Mutating an antibody Fv against Gp6

The binder covers a mostly helical surface of the Gp6 protein from Bacillaceae, where nonpolar side chains lie among polar and charged ones. Every structure and binding effect described here is computed, and none is measured.

Target sequence: MEELLTELKSRLRITWDDENKELERIIKRGKSYFLKLTGKAFSFSLDEWETELLLERCRYVYNNAADEFELNFRDELQRLILTVALEKRKENGEQTDTGLAE

Starting Fv: VH: QVQLVESGGGVVQPGGSLRLSCAASGFTFSKAIMHWVRQVPGKGLEWVAIIFGSGGTTYYADSVQGRFTISRDNSKKTLFLRMNSLRAEDTAVYYCAKHSSLPPGMDYWGQGTLVTVSS VL: DIQMTQSPSTLSASVGDRVTITCRASQGINNNLAWYQQKPGKAPKLLIYKASSLQSGVPSRFSGSGSGTEFTLTITSLQPEDFATYYCQQFYAGLTFGQGTKVEIK

A model of the two together, with the target as the first chain:
């Protein structure tokens, strides 16, 4: 959470702390969005490409453009959905690797 | 207008090899997620393989894992399926399909190419 | 793998009938489901994505509903061009098709 908040504030060029609770709420709802979208709880480590999607959604929501996110990122979201679906099949047929990314 | 045209089907003996091609036009091929799906004549659809836009990520159905290889040449807008160690149960019409630009679905399909594996 | 079971396997109907086709998943798949129509000798055609969203160019007499494990495709006034085989497909864990439902003229 703290790393994501710091990164989101950097991308929004926010240097003040007055909005931290609102930004944290936006991040939390973004995590819920991706859980509902894919059925997977990502760790959202800063080095993962799905974290880019989370942060972009947060930026769109912060800028009152939430309705445009799915349209503008439809290819990336489709890739994410399919990747998770295909990795879930491997987990159902094999032992699950230890780790937060799945 | 999206077009997908399969070719390379034919009759082959068990244990043989075959390479299918799918010529694509009317969309940005290098960004598209592509599938192979097969259908035994008179039967249902079976997903076979998927390849993502860069070509670096692929997945296969268990029934073909280790025998089939999906690949793509983005400069030629062509999708491939290399089939080795063919079995009678691989006899089917093989379709290439483009994944939708919207939520999951295969929105454009070719007309298919028949592969017959028989002695 | 998630199993997708369609019912009925074959359905006889007349032009103008309302028909309902059911697709059941062996586990929850949210709304990660698509419906396809296939006419003899032709490739499948996408009808419905995300369980209930109508693909562009598909007539409004087609509708999809459901979430989780049970999904339906409904044709509210069957037309001559609707006699075909219909497949569901899940995209939640693997990419599994149902076995198909053939809609025939009575």
């Amino acid at each position: 959470m703290e790393e994501l908040l710091t990164e989101l504030k950097s991308r929004l060029r926010i240097t003040w702390d007055d909005e931290n609770k609102e930004l944290e709420r936006i991040i939390k709802r973004g995590k819920s969005y991706f859980l509902k979208l894919t059925g997977k709880a990502f760790s959202f480590s800063l080095d993962e490409w799905e974290t880019e999607l989370l942060l972009e959604r947060c930026r769109y929501v912060y800028n009152n453009a939430a309705d445009e996110f799915e349209l503008n990122f439809r290819d990336e979201l489709q890739r994410l959905i399919l990747t998770v679906a295909l990795e879930k099949r491997k987990e159902n047929g094999e032992q699950t690797d230890t780790g937060l990314a799945e | 207008q999206v077009q997908l045209v399969e070719s390379g089907g034919g009759v082959v003996q068990p244990g043989g090899s075959l390479r299918l091609s799918c010529a694509a036009s009317g969309f940005t091929f290098s960004k598209a997620i592509m599938h192979w799906v097969r259908q035994v004549p008179g039967k249902g659809l079976e997903w076979v393989a998927i390849i993502f836009g860069s070509g670096g990520t692929t997945y296969y159905a268990d029934s073909v894992q280790g025998r089939f290889t999906i690949s793509r040449d983005n400069s030629k807008k062509t999708l491939f399926l290399r089939m080795n160690s063919l079995r009678a149960e691989d006899t089917a019409v093989y379709y290439c399909a483009k994944h939708s630009s919207l939520p999951p679905g295969m929105d454009y399909w070719g007309q298919g190419t028949l592969v017959t594996v028989s002695s | 793998d998630i199993q997708m079971t369609q019912s009925p396997s074959t359905l006889s109907a007349s032009v103008g009938d309302r028909v309902t086709i059911t697709c059941r998943a062996s586990q929850g798949i949210n709304n990660n489901l698509a419906w396809y129509q296939q006419k003899p000798g032709k490739a499948p055609k996408l009808l419905i994505y995300k369980a209930s969203s109508l693909q562009s160019g598909v007539p409004s007499r087609f509708s999809g509903s459901g979430s989780g494990t049970e999904f339906t495709l409904t044709i509210t006034s069957l037309q001559p061009e609707d006699f075909a085989t219909y497949y569901c497909q899940q995209f939640y864990a693997g990419l599994t098709f149902g076995q198909g439902t053939k809609v025939e003229i009575k």

Numbering runs sequentially along each chain. Binder residues are marked VH or VL, and unmarked residues belong to the target. Each mutant is compared with the parent sequence, meaning the best design so far.

Problem: Rate VH F52R + VH S100Y: does it help, hurt or make no difference?

Solution: It is predicted to hurt badly, and the parent stays. Originally, VH F52 in CDR-H2 rests against R79, L82 and L86, while VH S100 in CDR-H3 has a backbone hydrogen bond with Q78. The mutant cannot be placed reliably on the target. Arginine may suit the leucines poorly and repel R79, though the bulky tyrosine could also contribute.

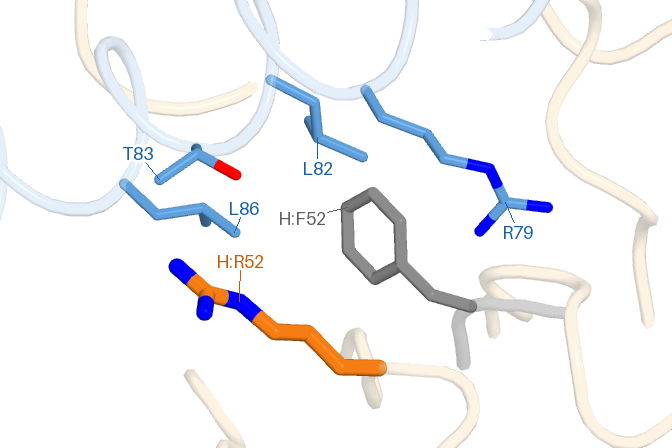
VH F52R beside R79, L82 and L86, with the old side chain gray, the new one orange and target residues blue. Each close-up shows one of several predicted models, with close polar atoms joined by dashes; the description keeps to bonds found in a majority of the models.

Problem: If we introduce VH S101L + VL N30T, should the binder improve?

Solution: No, expect a decline, so the parent stays. Leucine at VH 101 keeps serine's contacts with R74 and Q78 and adds D75, but these are polar neighbors for a greasy side chain. In CDR-L1, threonine loses VL N30's hydrogen bond to the K36 backbone. Either could be costly.

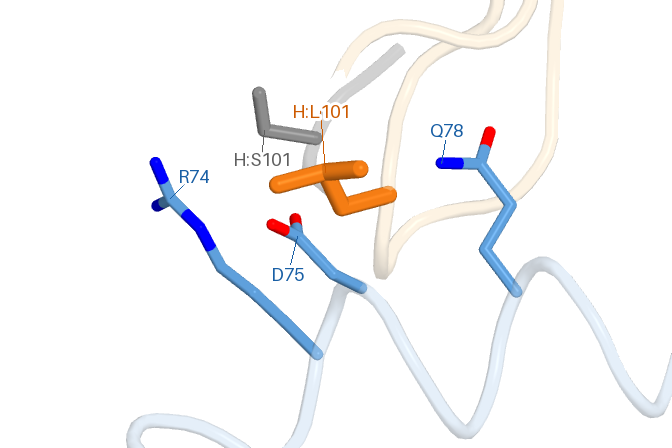
VH S101L with R74, D75 and Q78.

Problem: Is VH Y59F + VL N30D worth keeping?

Solution: No, predicted binding declines. Without its hydroxyl, VH 59 in CDR-H2 still meets L86 but loses its hydrogen bond and packing with E87. Aspartate at VL 30 only grazes K36. Both VL N30 replacements give up the backbone bond, suggesting that it matters, although neither is tested alone.

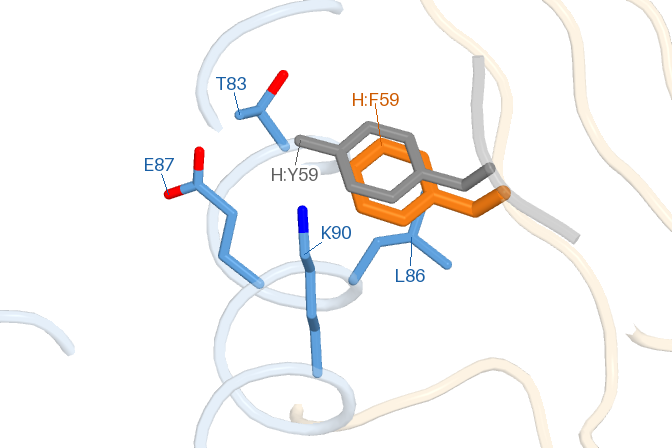
VH Y59F near L86 and E87.

Problem: How does VH H99N + VL L95F change engagement with the target?

Solution: It strengthens predicted engagement, and this mutant becomes the parent. At VH 99 in CDR-H3, asparagine retains L82 and trades histidine's packing on Q78 for a backbone hydrogen bond. At VL 95 in CDR-L3, leucine reaches only L86, whereas phenylalanine also covers L82, plausibly burying more nonpolar surface. The pair gains even though VH Y59 loses E87 and framework VH W47 shifts from L86 to R89.

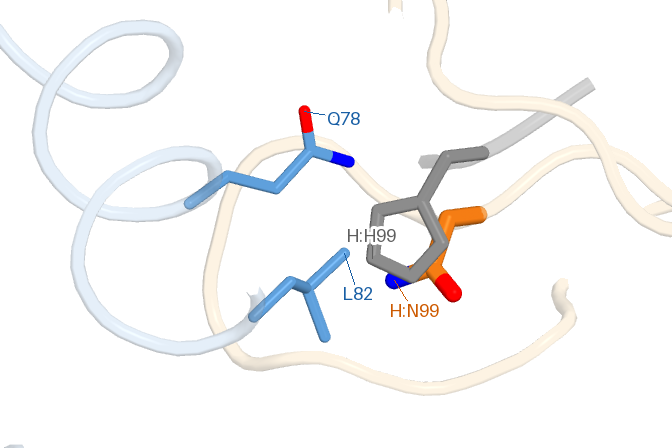
VH H99N beside Q78 and L82.

Problem: Is VH L102G + VL N32L an upgrade?

Solution: Yes, a predicted upgrade, and both mutations enter the parent. VH L102 lies against E70, R74 and L77; glycine replaces that packing with a backbone-to-backbone hydrogen bond to R74, perhaps by letting CDR-H3 settle closer. In CDR-L1, VL N32 merely brushes L37, while leucine rests against T38. VL F95 also gains A85. The credit cannot be divided between the mutations.

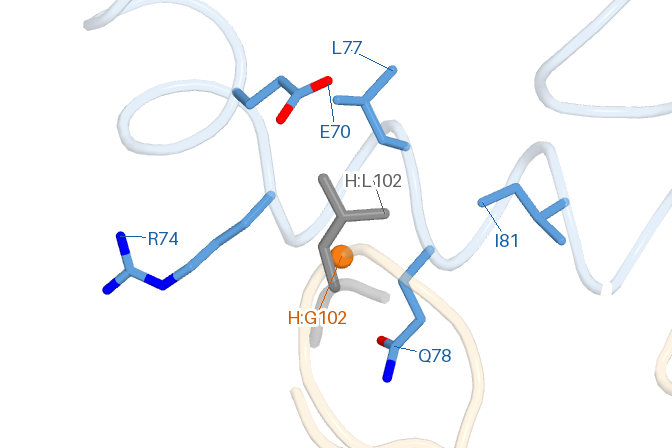
VH L102G with E70, R74 and L77.

Problem: Will VH G53S + VH S101T let the binder engage more strongly?

Solution: No, modelled binding is about as strong, and the parent stays. VH 53 in CDR-H2 has no lasting target contact either way. VH S101 now touches R74 and hydrogen-bonds to D75; threonine keeps a hydroxyl and bonds to R74 instead. VH S100 loses its Q78 bond without evident net cost.

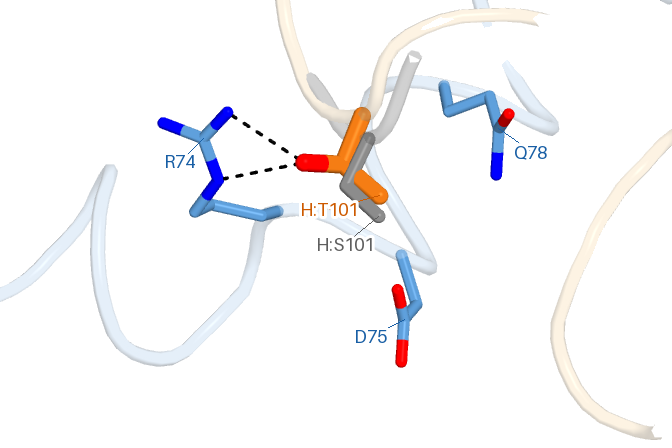
VH S101T among R74, D75 and Q78.

Problem: Does VH S101T + VH P104I rate as helpful, harmful or neutral?

Solution: Neutral in the prediction, so neither is adopted. Threonine touches R74 but drops the D75 bond, and isoleucine covers I81 as proline does, a nonpolar match in both cases. VH P103 gains I81 while VH G102 loses its R74 bond, changes that may offset each other.

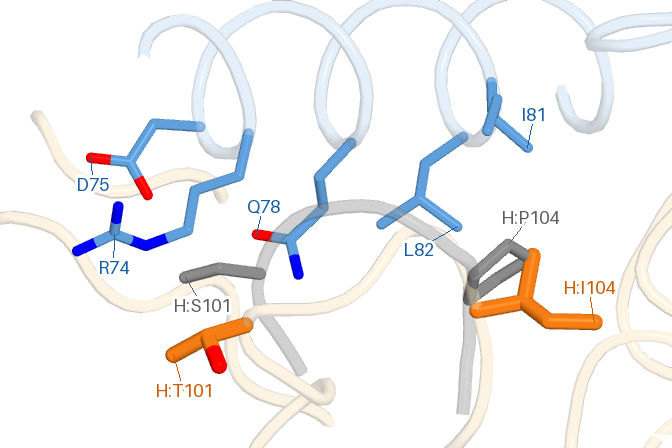
VH S101T and VH P104I with R74, D75 and I81.

Problem: Should we expect improvement from VH F52R + VH S100A?

Solution: No, expect a steep decline; the parent stands. No dependable bound arrangement emerges to compare with the parent's contacts at R79, L82, L86 and Q78. Since this happens with either small alanine or large tyrosine at VH 100, the shared arginine is the likelier cause.

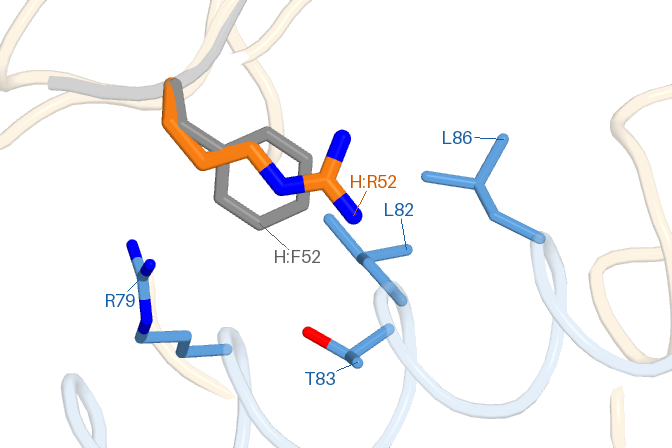
VH F52R, laid onto the earlier design's pose, near R79, L82 and L86.

Problem: Would VH G53S + VH P103N be worth adopting?

Solution: Not especially, as predicted binding barely changes. Neither position holds a consistent target contact before or after, so the new polar groups apparently find no partner.

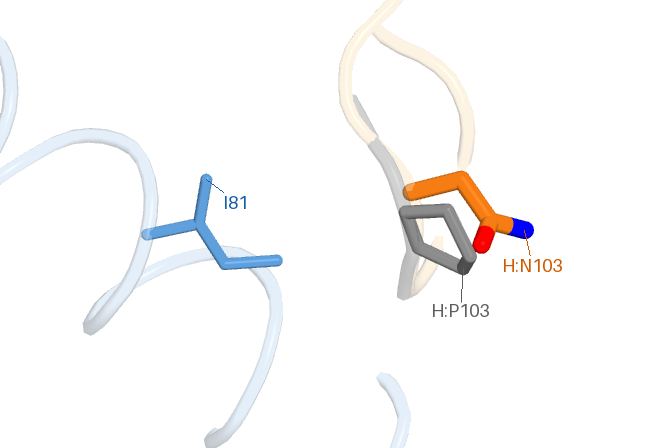
VH P103N near I81.

Problem: What does VH S100G + VL A93S do to engagement?

Solution: It leaves computed engagement essentially unchanged, and the parent stays. Glycine keeps the Q78 bond, which needs only the backbone of VH 100. In CDR-L3, serine retains alanine's K88 contact and adds a hydrogen bond to the R89 backbone. That gain may be cancelled elsewhere: VH P104 picks up L82, but VH F52 and VH N99 lose it, and VH G102 loses its R74 bond.

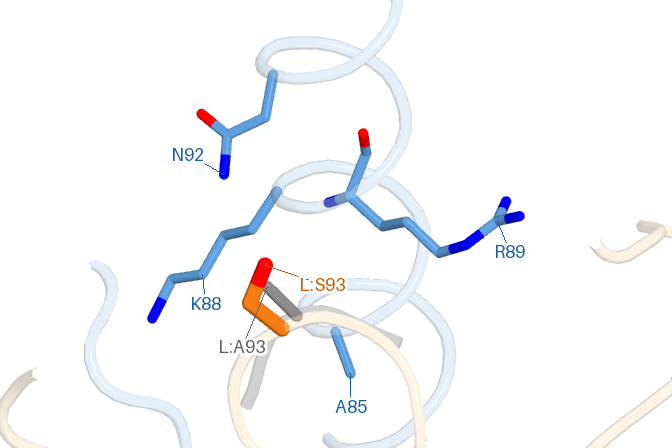
VL A93S with K88 and R89.

Problem: Does VH F52V + VL L32Q count as an upgrade?

Solution: No, it is a large predicted downgrade and is discarded. The parent's contacts from VH F52 to R79, L82 and L86, and from VL L32 to T38, give way to an uncertain placement. Valine is nonpolar but short, so VH 52 may need a broad ring, though the glutamine could share responsibility.

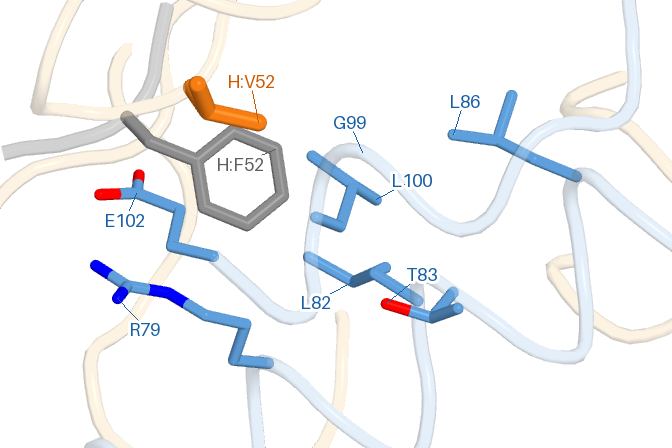
VH F52V beside R79, L82 and L86.

Problem: Will the binder engage more strongly with VH G102A + VL F95L?

Solution: No, less strongly in the model, so the parent stays. Alanine loses glycine's R74 bond, and leucine keeps L86 but gives up L82 and A85. VH W47 returns to L86 and VH N99 gains contact with Q78 while losing L82. The decline fits roles for both glycine and the ring without separating them.

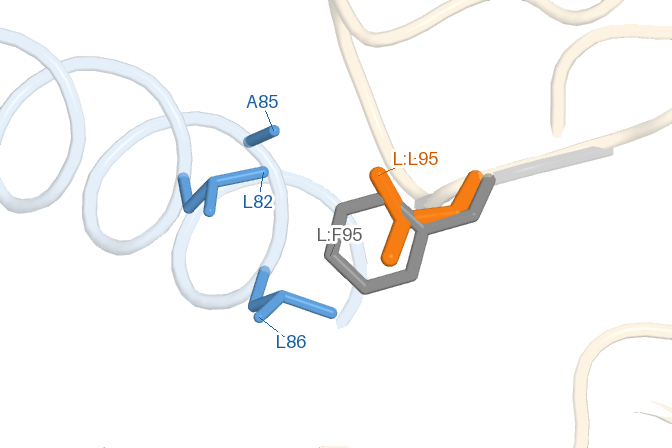
VL F95L with L82, A85 and L86.

Problem: Rate VH S101F + VL F95G: helpful, harmful or neutral?

Solution: Very harmful in the prediction, and it is dropped. Phenylalanine at VH 101 touches R74 but has no hydroxyl for D75. Glycine at VL 95 abandons L82, A85 and L86, probably leaving a hollow over the nonpolar patch. The fall exceeds that with leucine there, though the accompanying mutations differ.

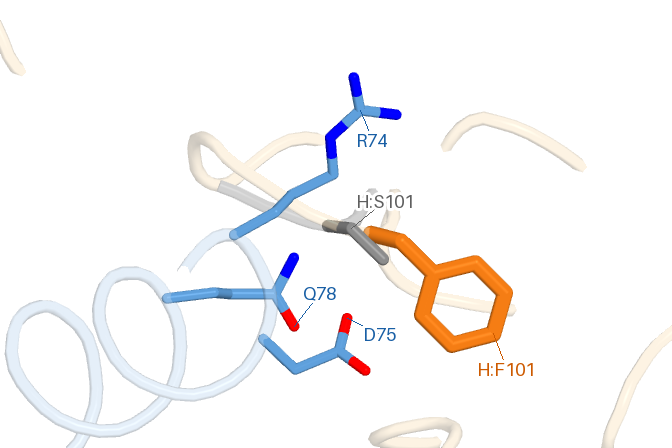
VH S101F among R74, D75 and Q78.

Problem: If we introduce VH I33V + VH Y59H, is improvement expected?

Solution: No, expect no meaningful change; the parent remains. In CDR-H1, the shorter valine loses Q78 but keeps L82. Histidine meets L86 as tyrosine does. Preserving both leucine contacts may explain the tolerance.

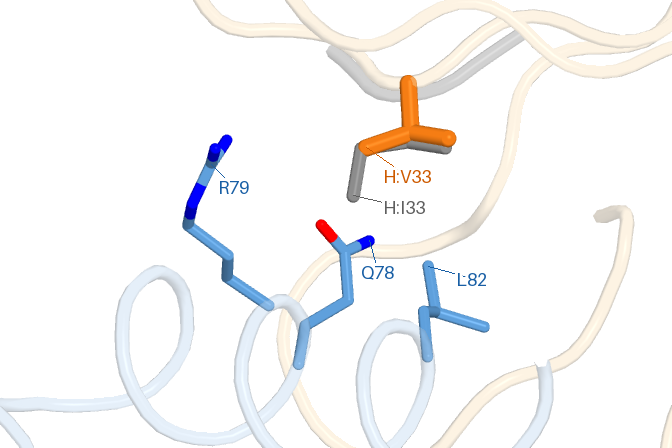
VH I33V near Q78 and L82.

Problem: Is VH N99F + VL N31V worth keeping for binding?

Solution: No, modelled binding declines. Phenylalanine lies against Q78 and L82 but lacks the backbone bond seen with asparagine. VH S101 and VH G102 also lose their hydrogen bonds, suggesting that the ring displaces CDR-H3, although VH K31 gains a salt bridge with D75. VL 31 in CDR-L1 only skims K36 either way.

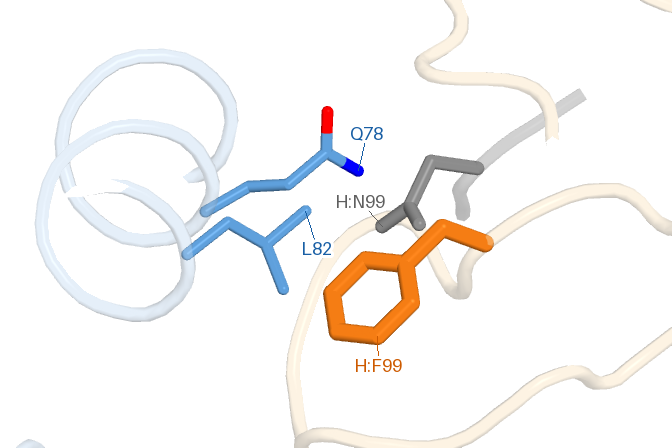
VH N99F beside Q78 and L82.

The best design carries VH H99N + VH L102G + VL N32L + VL L95F. It is predicted to bind far better than the start, with moderate confidence in its modelled interface.

Final Fv: VH: QVQLVESGGGVVQPGGSLRLSCAASGFTFSKAIMHWVRQVPGKGLEWVAIIFGSGGTTYYADSVQGRFTISRDNSKKTLFLRMNSLRAEDTAVYYCAKNSSGPPGMDYWGQGTLVTVSS VL: DIQMTQSPSTLSASVGDRVTITCRASQGINNLLAWYQQKPGKAPKLLIYKASSLQSGVPSRFSGSGSGTEFTLTITSLQPEDFATYYCQQFYAGFTFGQGTKVEIK

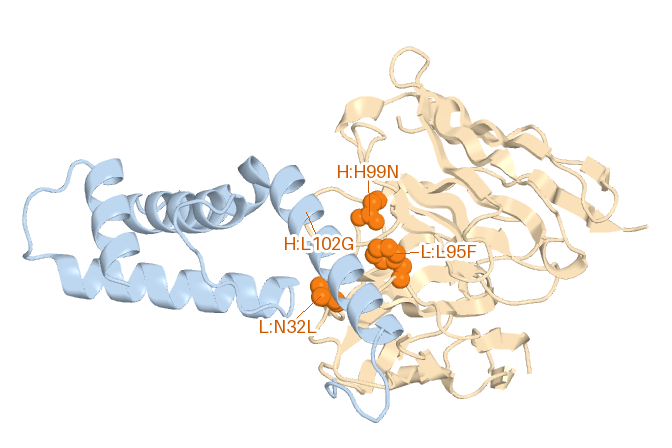
The whole final complex, with the target pale blue, the binder pale orange and side chains that differ from the start as orange spheres.

The predictions favor covering L82, A85 and L86 with nonpolar side chains, especially phenylalanines at VH 52 and VL 95, supported by VH I33, VH I50 and a ring at VH 59. Along R74, D75 and Q78, they favor a compact CDR-H3 that can hydrogen-bond: asparagine at VH 99, a small residue at VH 100, serine or threonine at VH 101 and glycine at VH 102. Around the edges, VL L32 meets T38, VL Y92 engages K88, and VH D62 forms a salt bridge with R89.

The predictions argue against charge or a short side chain at VH 52, shrinking VL 95, bulky nonpolar residues at VH 99 or VH 101, and replacing VL N30 with threonine or aspartate. Because the mutations come in pairs, each single-position preference remains an inference.